The target is a Pseudogymnoascus diaminohydroxyphosphoribosylamino-pyrimidine deaminase: MTVESLLRALGDEIEDAEEESFLLFSQPIPSQNLGFVDQSATSIDLTIAGRDLTIHQSPTILSSTRGGGTTGAVLWKITPLVATWLSSPTNPFTTHSIFTPSSTLLELGSGISGVIALALSPSVSSYTLTDQSYVLKLLRQNISSNLPSLSRKPKSSNNNNSSKSKAKSKAKRGAAQTTAAESGEGGEGGEGDSNIQIKTLDWETDEVAGLLPGRGSFDAVIACDCIYNDALIDPLVQACVDACRLRDRERNAHRDGDDTTITTSNSGSSSDAHTNSGSGGGEAAGLGNVEGKTVCIIAQQLRSDQVFNGWLAAFKESFRVWRVPDEVAGVGLRGGEGFIVHVGVLR

The starting design is a 93-residue minibinder: MSLRDKIYDLLYELRDYSQIPYEDLTEENKEEIKNLLRELYPLLEEIGDEEDREVFEEYYEELMDSIDEPEFPEILRENALEMFRRAKRIDKR

Structure prediction before any mutation:
Amino acid sequence: MTVESLLRALGDEIEDAEEESFLLFSQPIPSQNLGFVDQSATSIDLTIAGRDLTIHQSPTILSSTRGGGTTGAVLWKITPLVATWLSSPTNPFTTHSIFTPSSTLLELGSGISGVIALALSPSVSSYTLTDQSYVLKLLRQNISSNLPSLSRKPKSSNNNNSSKSKAKSKAKRGAAQTTAAESGEGGEGGEGDSNIQIKTLDWETDEVAGLLPGRGSFDAVIACDCIYNDALIDPLVQACVDACRLRDRERNAHRDGDDTTITTSNSGSSSDAHTNSGSGGGEAAGLGNVEGKTVCIIAQQLRSDQVFNGWLAAFKESFRVWRVPDEVAGVGLRGGEGFIVHVGVLR
Amino acid sequence: MSLRDKIYDLLYELRDYSQIPYEDLTEENKEEIKNLLRELYPLLEEIGDEEDREVFEEYYEELMDSIDEPEFPEILRENALEMFRRAKRIDKR
Repeated sequence: MTVESLLRALGDEIEDAEEESFLLFSQPIPSQNLGFVDQSATSIDLTIAGRDLTIHQSPTILSSTRGGGTTGAVLWKITPLVATWLSSPTNPFTTHSIFTPSSTLLELGSGISGVIALALSPSVSSYTLTDQSYVLKLLRQNISSNLPSLSRKPKSSNNNNSSKSKAKSKAKRGAAQTTAAESGEGGEGGEGDSNIQIKTLDWETDEVAGLLPGRGSFDAVIACDCIYNDALIDPLVQACVDACRLRDRERNAHRDGDDTTITTSNSGSSSDAHTNSGSGGGEAAGLGNVEGKTVCIIAQQLRSDQVFNGWLAAFKESFRVWRVPDEVAGVGLRGGEGFIVHVGVLR
Repeated sequence: MSLRDKIYDLLYELRDYSQIPYEDLTEENKEEIKNLLRELYPLLEEIGDEEDREVFEEYYEELMDSIDEPEFPEILRENALEMFRRAKRIDKR
């Protein structure tokens, strides 16, 4: 019931890309300083969900003429807004059980910051960040310097009260643990142990299946501020398709001895009671065969009607799409503020 | 160019004006909007379906009548969107 209940909470499926574009671009759109937080700074301080983060960025790489674009070299305004929204316990993906402690997430076009991963990774099983190789050095630096650490307890009192805790921890080792350098701490949420993976993915040359060789899939895919270049629309859409196909292949393999594709897959489990006969009500509510599918979360700044329409038209060829309505969206992520979020499910 | 395409071109220009907040809407902007509406009106009369033509003419009249009202940007946005939706059904092309 998770994907189905999420989509019902989002409202009507978008039927027409041109109409969606016409609607979104018919209101005042704030100028937003081209979307930058601070394009000239080498370091930006943020507070996200009560955590203080310091994000290093590269204004120099941003201004270079590197092929394939350089927009991943800095932090964009939308990224902290999305991180704050998705880390709130009231966000729709958490309240509809898309984000759970067992969930696996993929971020496409992550950029150098890692802010969404830092905010969400404590609440999920794994988080995979991806971008082109030129981004990854700074991305790794930002992730590692902002991960929590047990030495976050003030050093000033660490030894006086911890000697017994350390003794107990050494017997089983857990609590008042020191730095990330200690491996072997079971149960880690510990230092030096992280559920964040960082991998290269060039949308034009690499395959998403290579991120999870063998078996595995994602519960959600996040693309934040990835839509600004006409030439990269089709590769981005294909990356989303390929990621969602990993889950659909698992669902089809599970279904081979069982015909659940058309009539019964709406929540699979306790909702065996959904009636085929009440399909108008149940189908509108059930939305057909969506349960268990990967959810694509596409957040973007509204910059160009042409680029937005081109993306949405291409995306809708493979995805059913919903807009996140203002009453569900995070602060700052509403259409009149120049940012918007769409949710896609592979057809 | 089809009738729908001609109507769409004018509706996209009107939509761009709906992005202007009321306090920034100049008299020059209002004259430009009126000129777009005057270009649109003959195209509306070419619509074959009489009910659609009547509805489009009502939107045209509402826009011309409300251009000096504080609510005009919202009226423009709503009416342009509704005309856009109905124009998709203009047959034939």

The site is a target helix running from acidic E18 and E19 through hydrophobic F22, L23 and F25 to S26, plus flanking loops and nearby D305. The binder meets it with helices 1 and 4. All structures and effects here are computed predictions, untested by experiment. Each mutant is built on, and compared with, the current lead, initially the starting design.

## Mutant 1: positions 15, 84, 88

Upon R15Q, F84L and K88L, the complex is predicted to form far less readily. Binder R15 and K88 lose the charges that pair with target D305 and D16, and F84 loses the ring lying against target E18, E19 and F22. No reliable binding mode emerges, and any of these losses could be responsible.

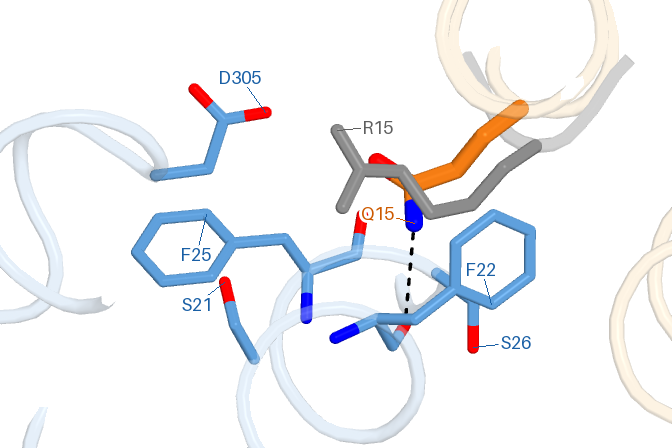
R15Q, old side chain gray and new orange, with target residues including F22, F25 and D305 in blue. Only one of the repeated predictions is pictured each time, with dashes for its possible hydrogen bonds; the discussion ignores those that don't recur across predictions.

## Mutant 2: positions 15, 77, 84

Predicted binding with R15M, R77A and F84D worsens sharply. Methionine cannot form a salt bridge to target D305, alanine lacks the arginine's hydrogen bond to the target S26 backbone, and aspartate brings negative charge toward target E18 and E19. Each may hurt, but the binder's placement is uncertain.

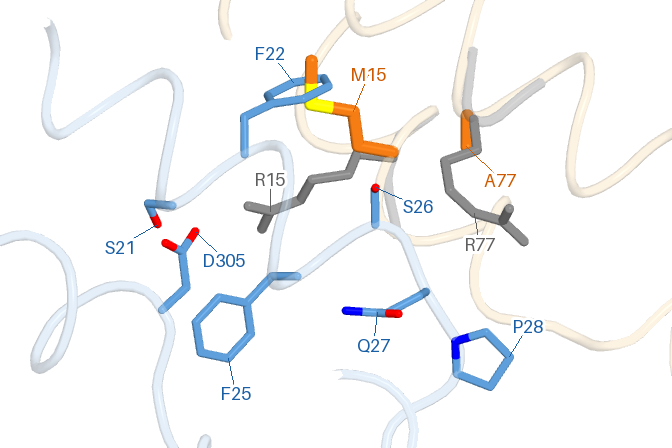
R15M and R77A, laid onto the earlier pose, near target F22, S26 and D305.

## Mutant 3: positions 77, 84, 88

If the binder undergoes R77T, F84Y and K88E, its complex is expected to form much less readily. Threonine is probably too short to reach target S26, tyrosine adds a hydroxyl needing accommodation, and glutamate may repel target D16. Without a trustworthy complex, these remain guesses.

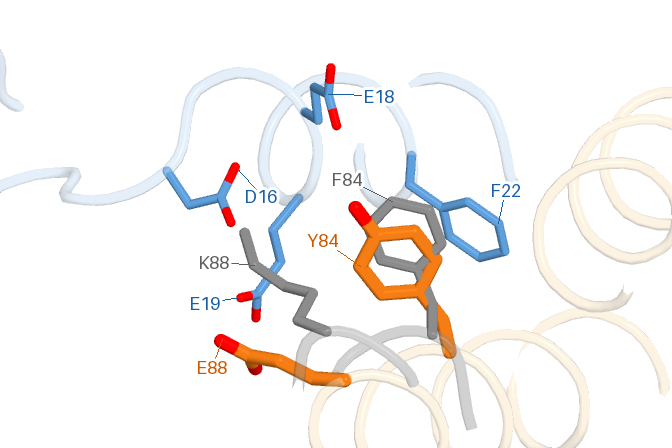
F84Y and K88E beside target D16, E18, E19 and F22.

## Mutant 4: positions 11, 15, 81

The predicted effect of L11I, R15Q and L81E is much weaker binding. Both leucines originally touch target F22, and binder L81 also meets target L23. Burying a carboxylate there while losing the bridge to target D305 is plausibly costly, though the mutant cannot be placed dependably.

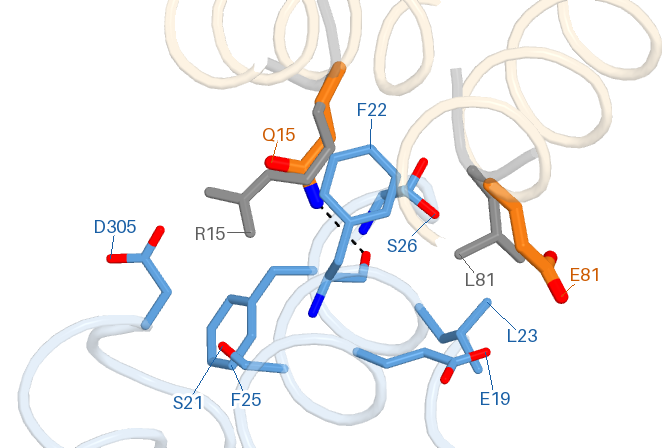
R15Q and L81E with target F22, L23 and D305.

## Mutant 5: positions 12, 15, 83

Upon Y12V, R15Y and M83I, the modelled complex forms far less readily. In the current lead, Y12 and R15 flank target F22, whereas M83 has no persistent partner. That casts suspicion on the helix 1 substitutions, although the new arrangement is unresolved.

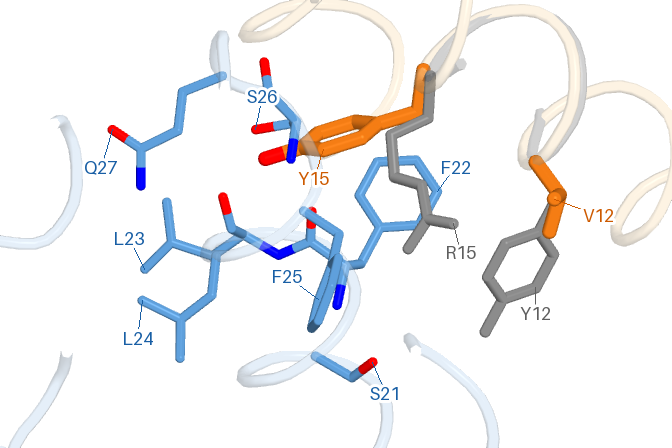
R15Y and Y12V, superimposed on the earlier pose, by target F22, F25 and S26.

## Mutant 6: position 10

Computed binding with L10V roughly holds. Neither side chain at this helix 1 position consistently reaches the target, which probably explains the indifference. The substitution is not kept.

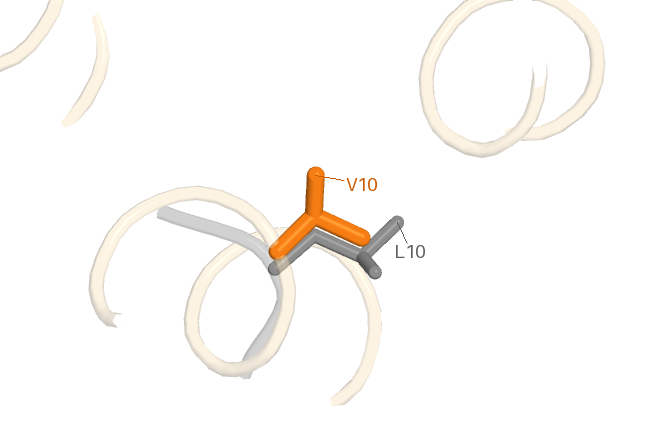
L10V, with no target residue close enough to draw.

## Mutant 7: position 21

If the binder undergoes P21E, its complex is expected to form about as readily. Glutamate in this loop leans on target P28 as proline does. Binder Q19 stops nestling against target F25, apparently at little net cost. The current lead keeps its proline.

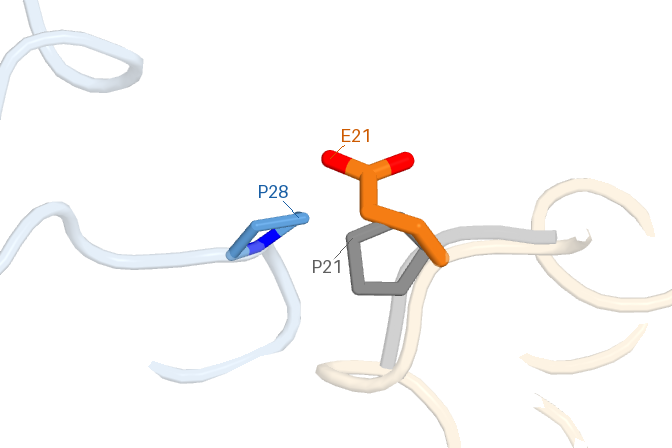
P21E next to target P28.

## Mutant 8: position 81

The predicted effect of L81Q is weaker binding. Glutamine preserves this helix 4 position's contacts with target F22 and L23, and even adds a hydrogen bond to target S26. Presumably that bond does not repay stripping water from an amide held against hydrophobic side chains.

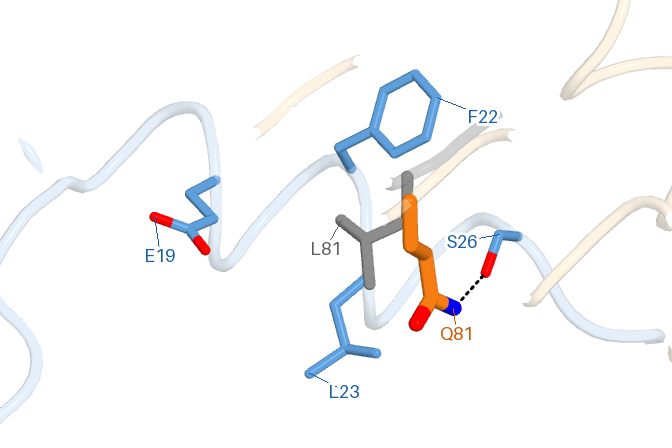
L81Q among target E19, F22, L23 and S26.

## Mutant 9: position 15

Upon R15Y alone, the complex is predicted to form far less readily. Arginine extends from helix 1 along target F22, F25 and S26 and pairs with D305. Tyrosine offers neither that flexible reach nor the charge, and no convincing complex results. This substitution could by itself account for mutant 5.

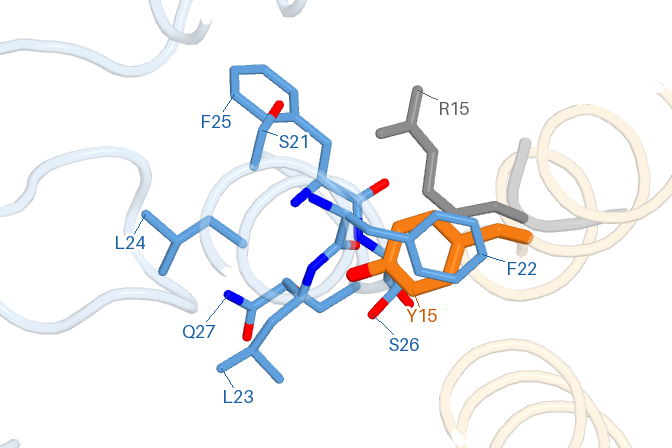
R15Y, overlaid on the earlier pose, near target F22, F25 and S26.

## Mutant 10: positions 12, 81, 85

Modelled binding with Y12A, L81F and R85Y worsens greatly. Alanine removes a ring from beside target F22, phenylalanine may crowd target F22 and L23, and tyrosine cannot maintain the salt bridge to target E19. The geometry is too uncertain to apportion blame.

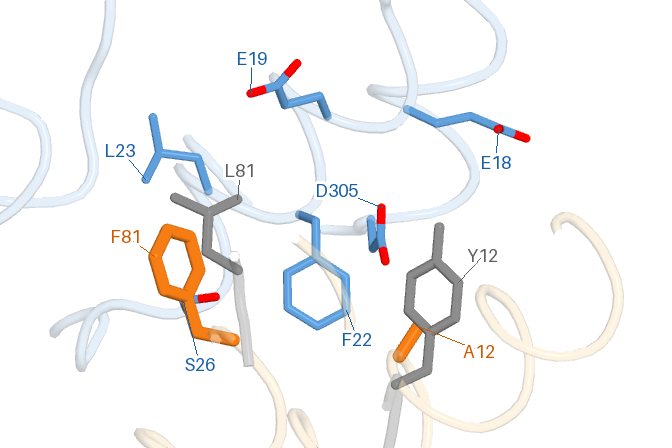
L81F and Y12A around target F22 and L23.

## Mutant 11: positions 80, 84, 85

If the binder undergoes A80V, F84S and R85L, its complex is expected to form much less readily. Valine adds bulk where alanine abuts target F22, serine removes a broad aromatic surface, and leucine offers target E19 no countercharge. Helix 4 may no longer seat properly; no credible arrangement appears.

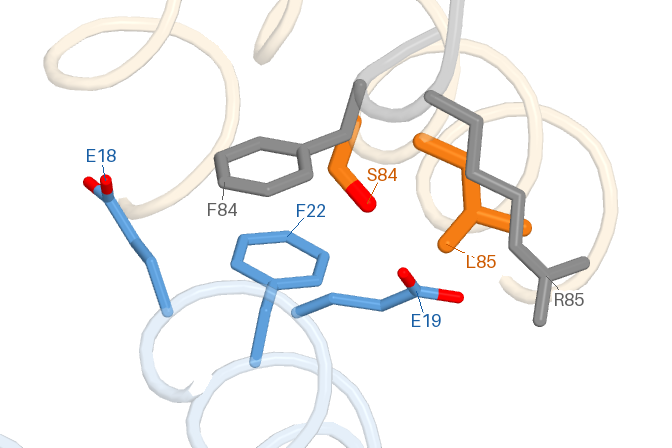
F84S and R85L opposite target E18, E19 and F22.

## Mutant 12: position 18

The predicted effect of S18A is stronger binding. Serine on helix 1 hydrogen-bonds to the target S26 backbone, while alanine simply rests against that residue. Alanine favors helices and is cheaper to bury, which may outweigh the lost bond. This mutant becomes the current lead.

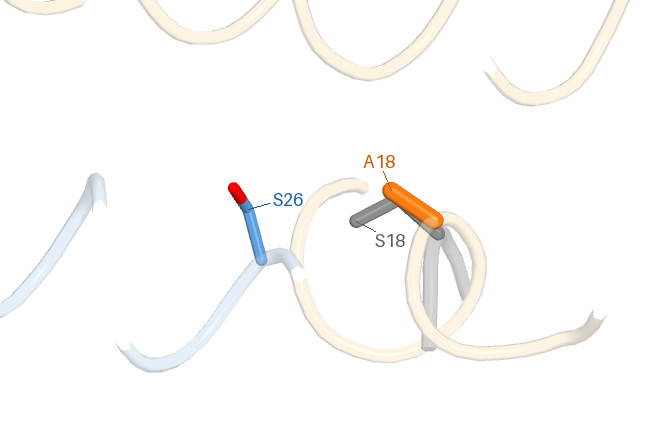
S18A beside target S26.

## Mutant 13: positions 57, 75, 79

Upon adding E57K, I75K and N79Y, the modelled complex forms more readily. Position 57 on helix 3 and the others on helix 4 make no lasting target contact, before or after. Binder Q19 gains a backbone-to-backbone hydrogen bond with target S26, suggesting an indirect adjustment, but no single substitution can be credited. All three join S18A in the current lead.

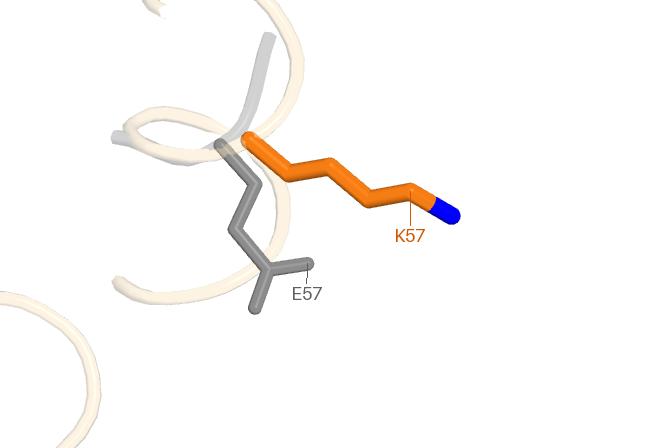
E57K, with the old binder laid onto the new pose and no target residue near enough to show.

## Mutant 14: positions 12, 81, 85

Predicted binding with Y12L, L81T and R85H worsens sharply. Binder L12 and T81 still touch target F22, but contact with target L23 disappears, and histidine makes a hydrogen bond to target E19 in place of the salt bridge. Binder Q19 also loses its new backbone bond. A fresh salt bridge from binder K92 to target D16 apparently cannot compensate.

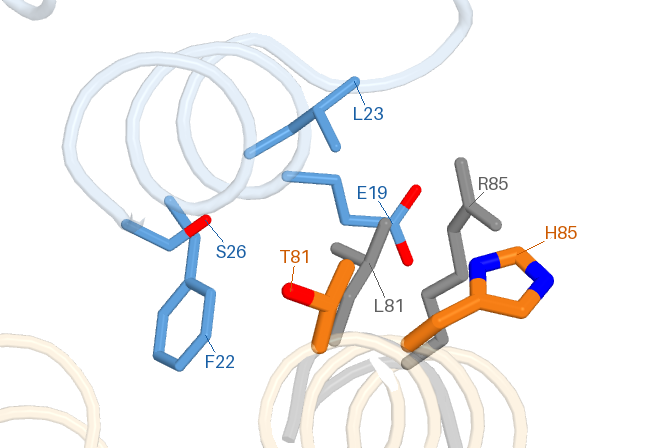
L81T and R85H with target E19, F22, L23 and S26.

## What this target wants

The best design is mutant 13, carrying S18A, E57K, I75K and N79Y. Its interface is confidently modelled, and it is predicted to bind far better than the start: MSLRDKIYDLLYELRDYAQIPYEDLTEENKEEIKNLLRELYPLLEEIGDEEDREVFKEYYEELMDSIDEPEFPEKLREYALEMFRRAKRIDKR

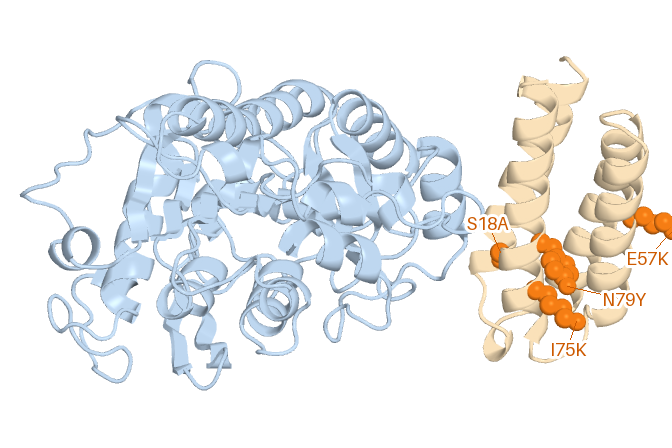
The final complex, target pale blue and binder pale orange, with side chains that differ from the start as orange spheres.

The predictions favor a largely hydrophobic cradle for target F22, built from binder L11, Y12, A80, L81, F84 and the stem of R15. Around it, positive side chains meet the target's acids: binder R15 pairs with D305, R85 with E19, and K88 with D16 and, in the final design, E18. Binder Q19 and R77 hydrogen-bond to the target backbone around F25 and S26, where alanine at binder position 18 is preferred to serine.

The clearest things to avoid are tyrosine replacing binder R15 and a polar residue such as glutamine replacing L81, since single substitutions show both. Keeping R77, F84, R85, K88 and the rest of the cradle looks prudent, though that evidence comes only from combined substitutions. An extra hydrogen bond does not guarantee better predicted binding, and positions outside the interface deserve attention too.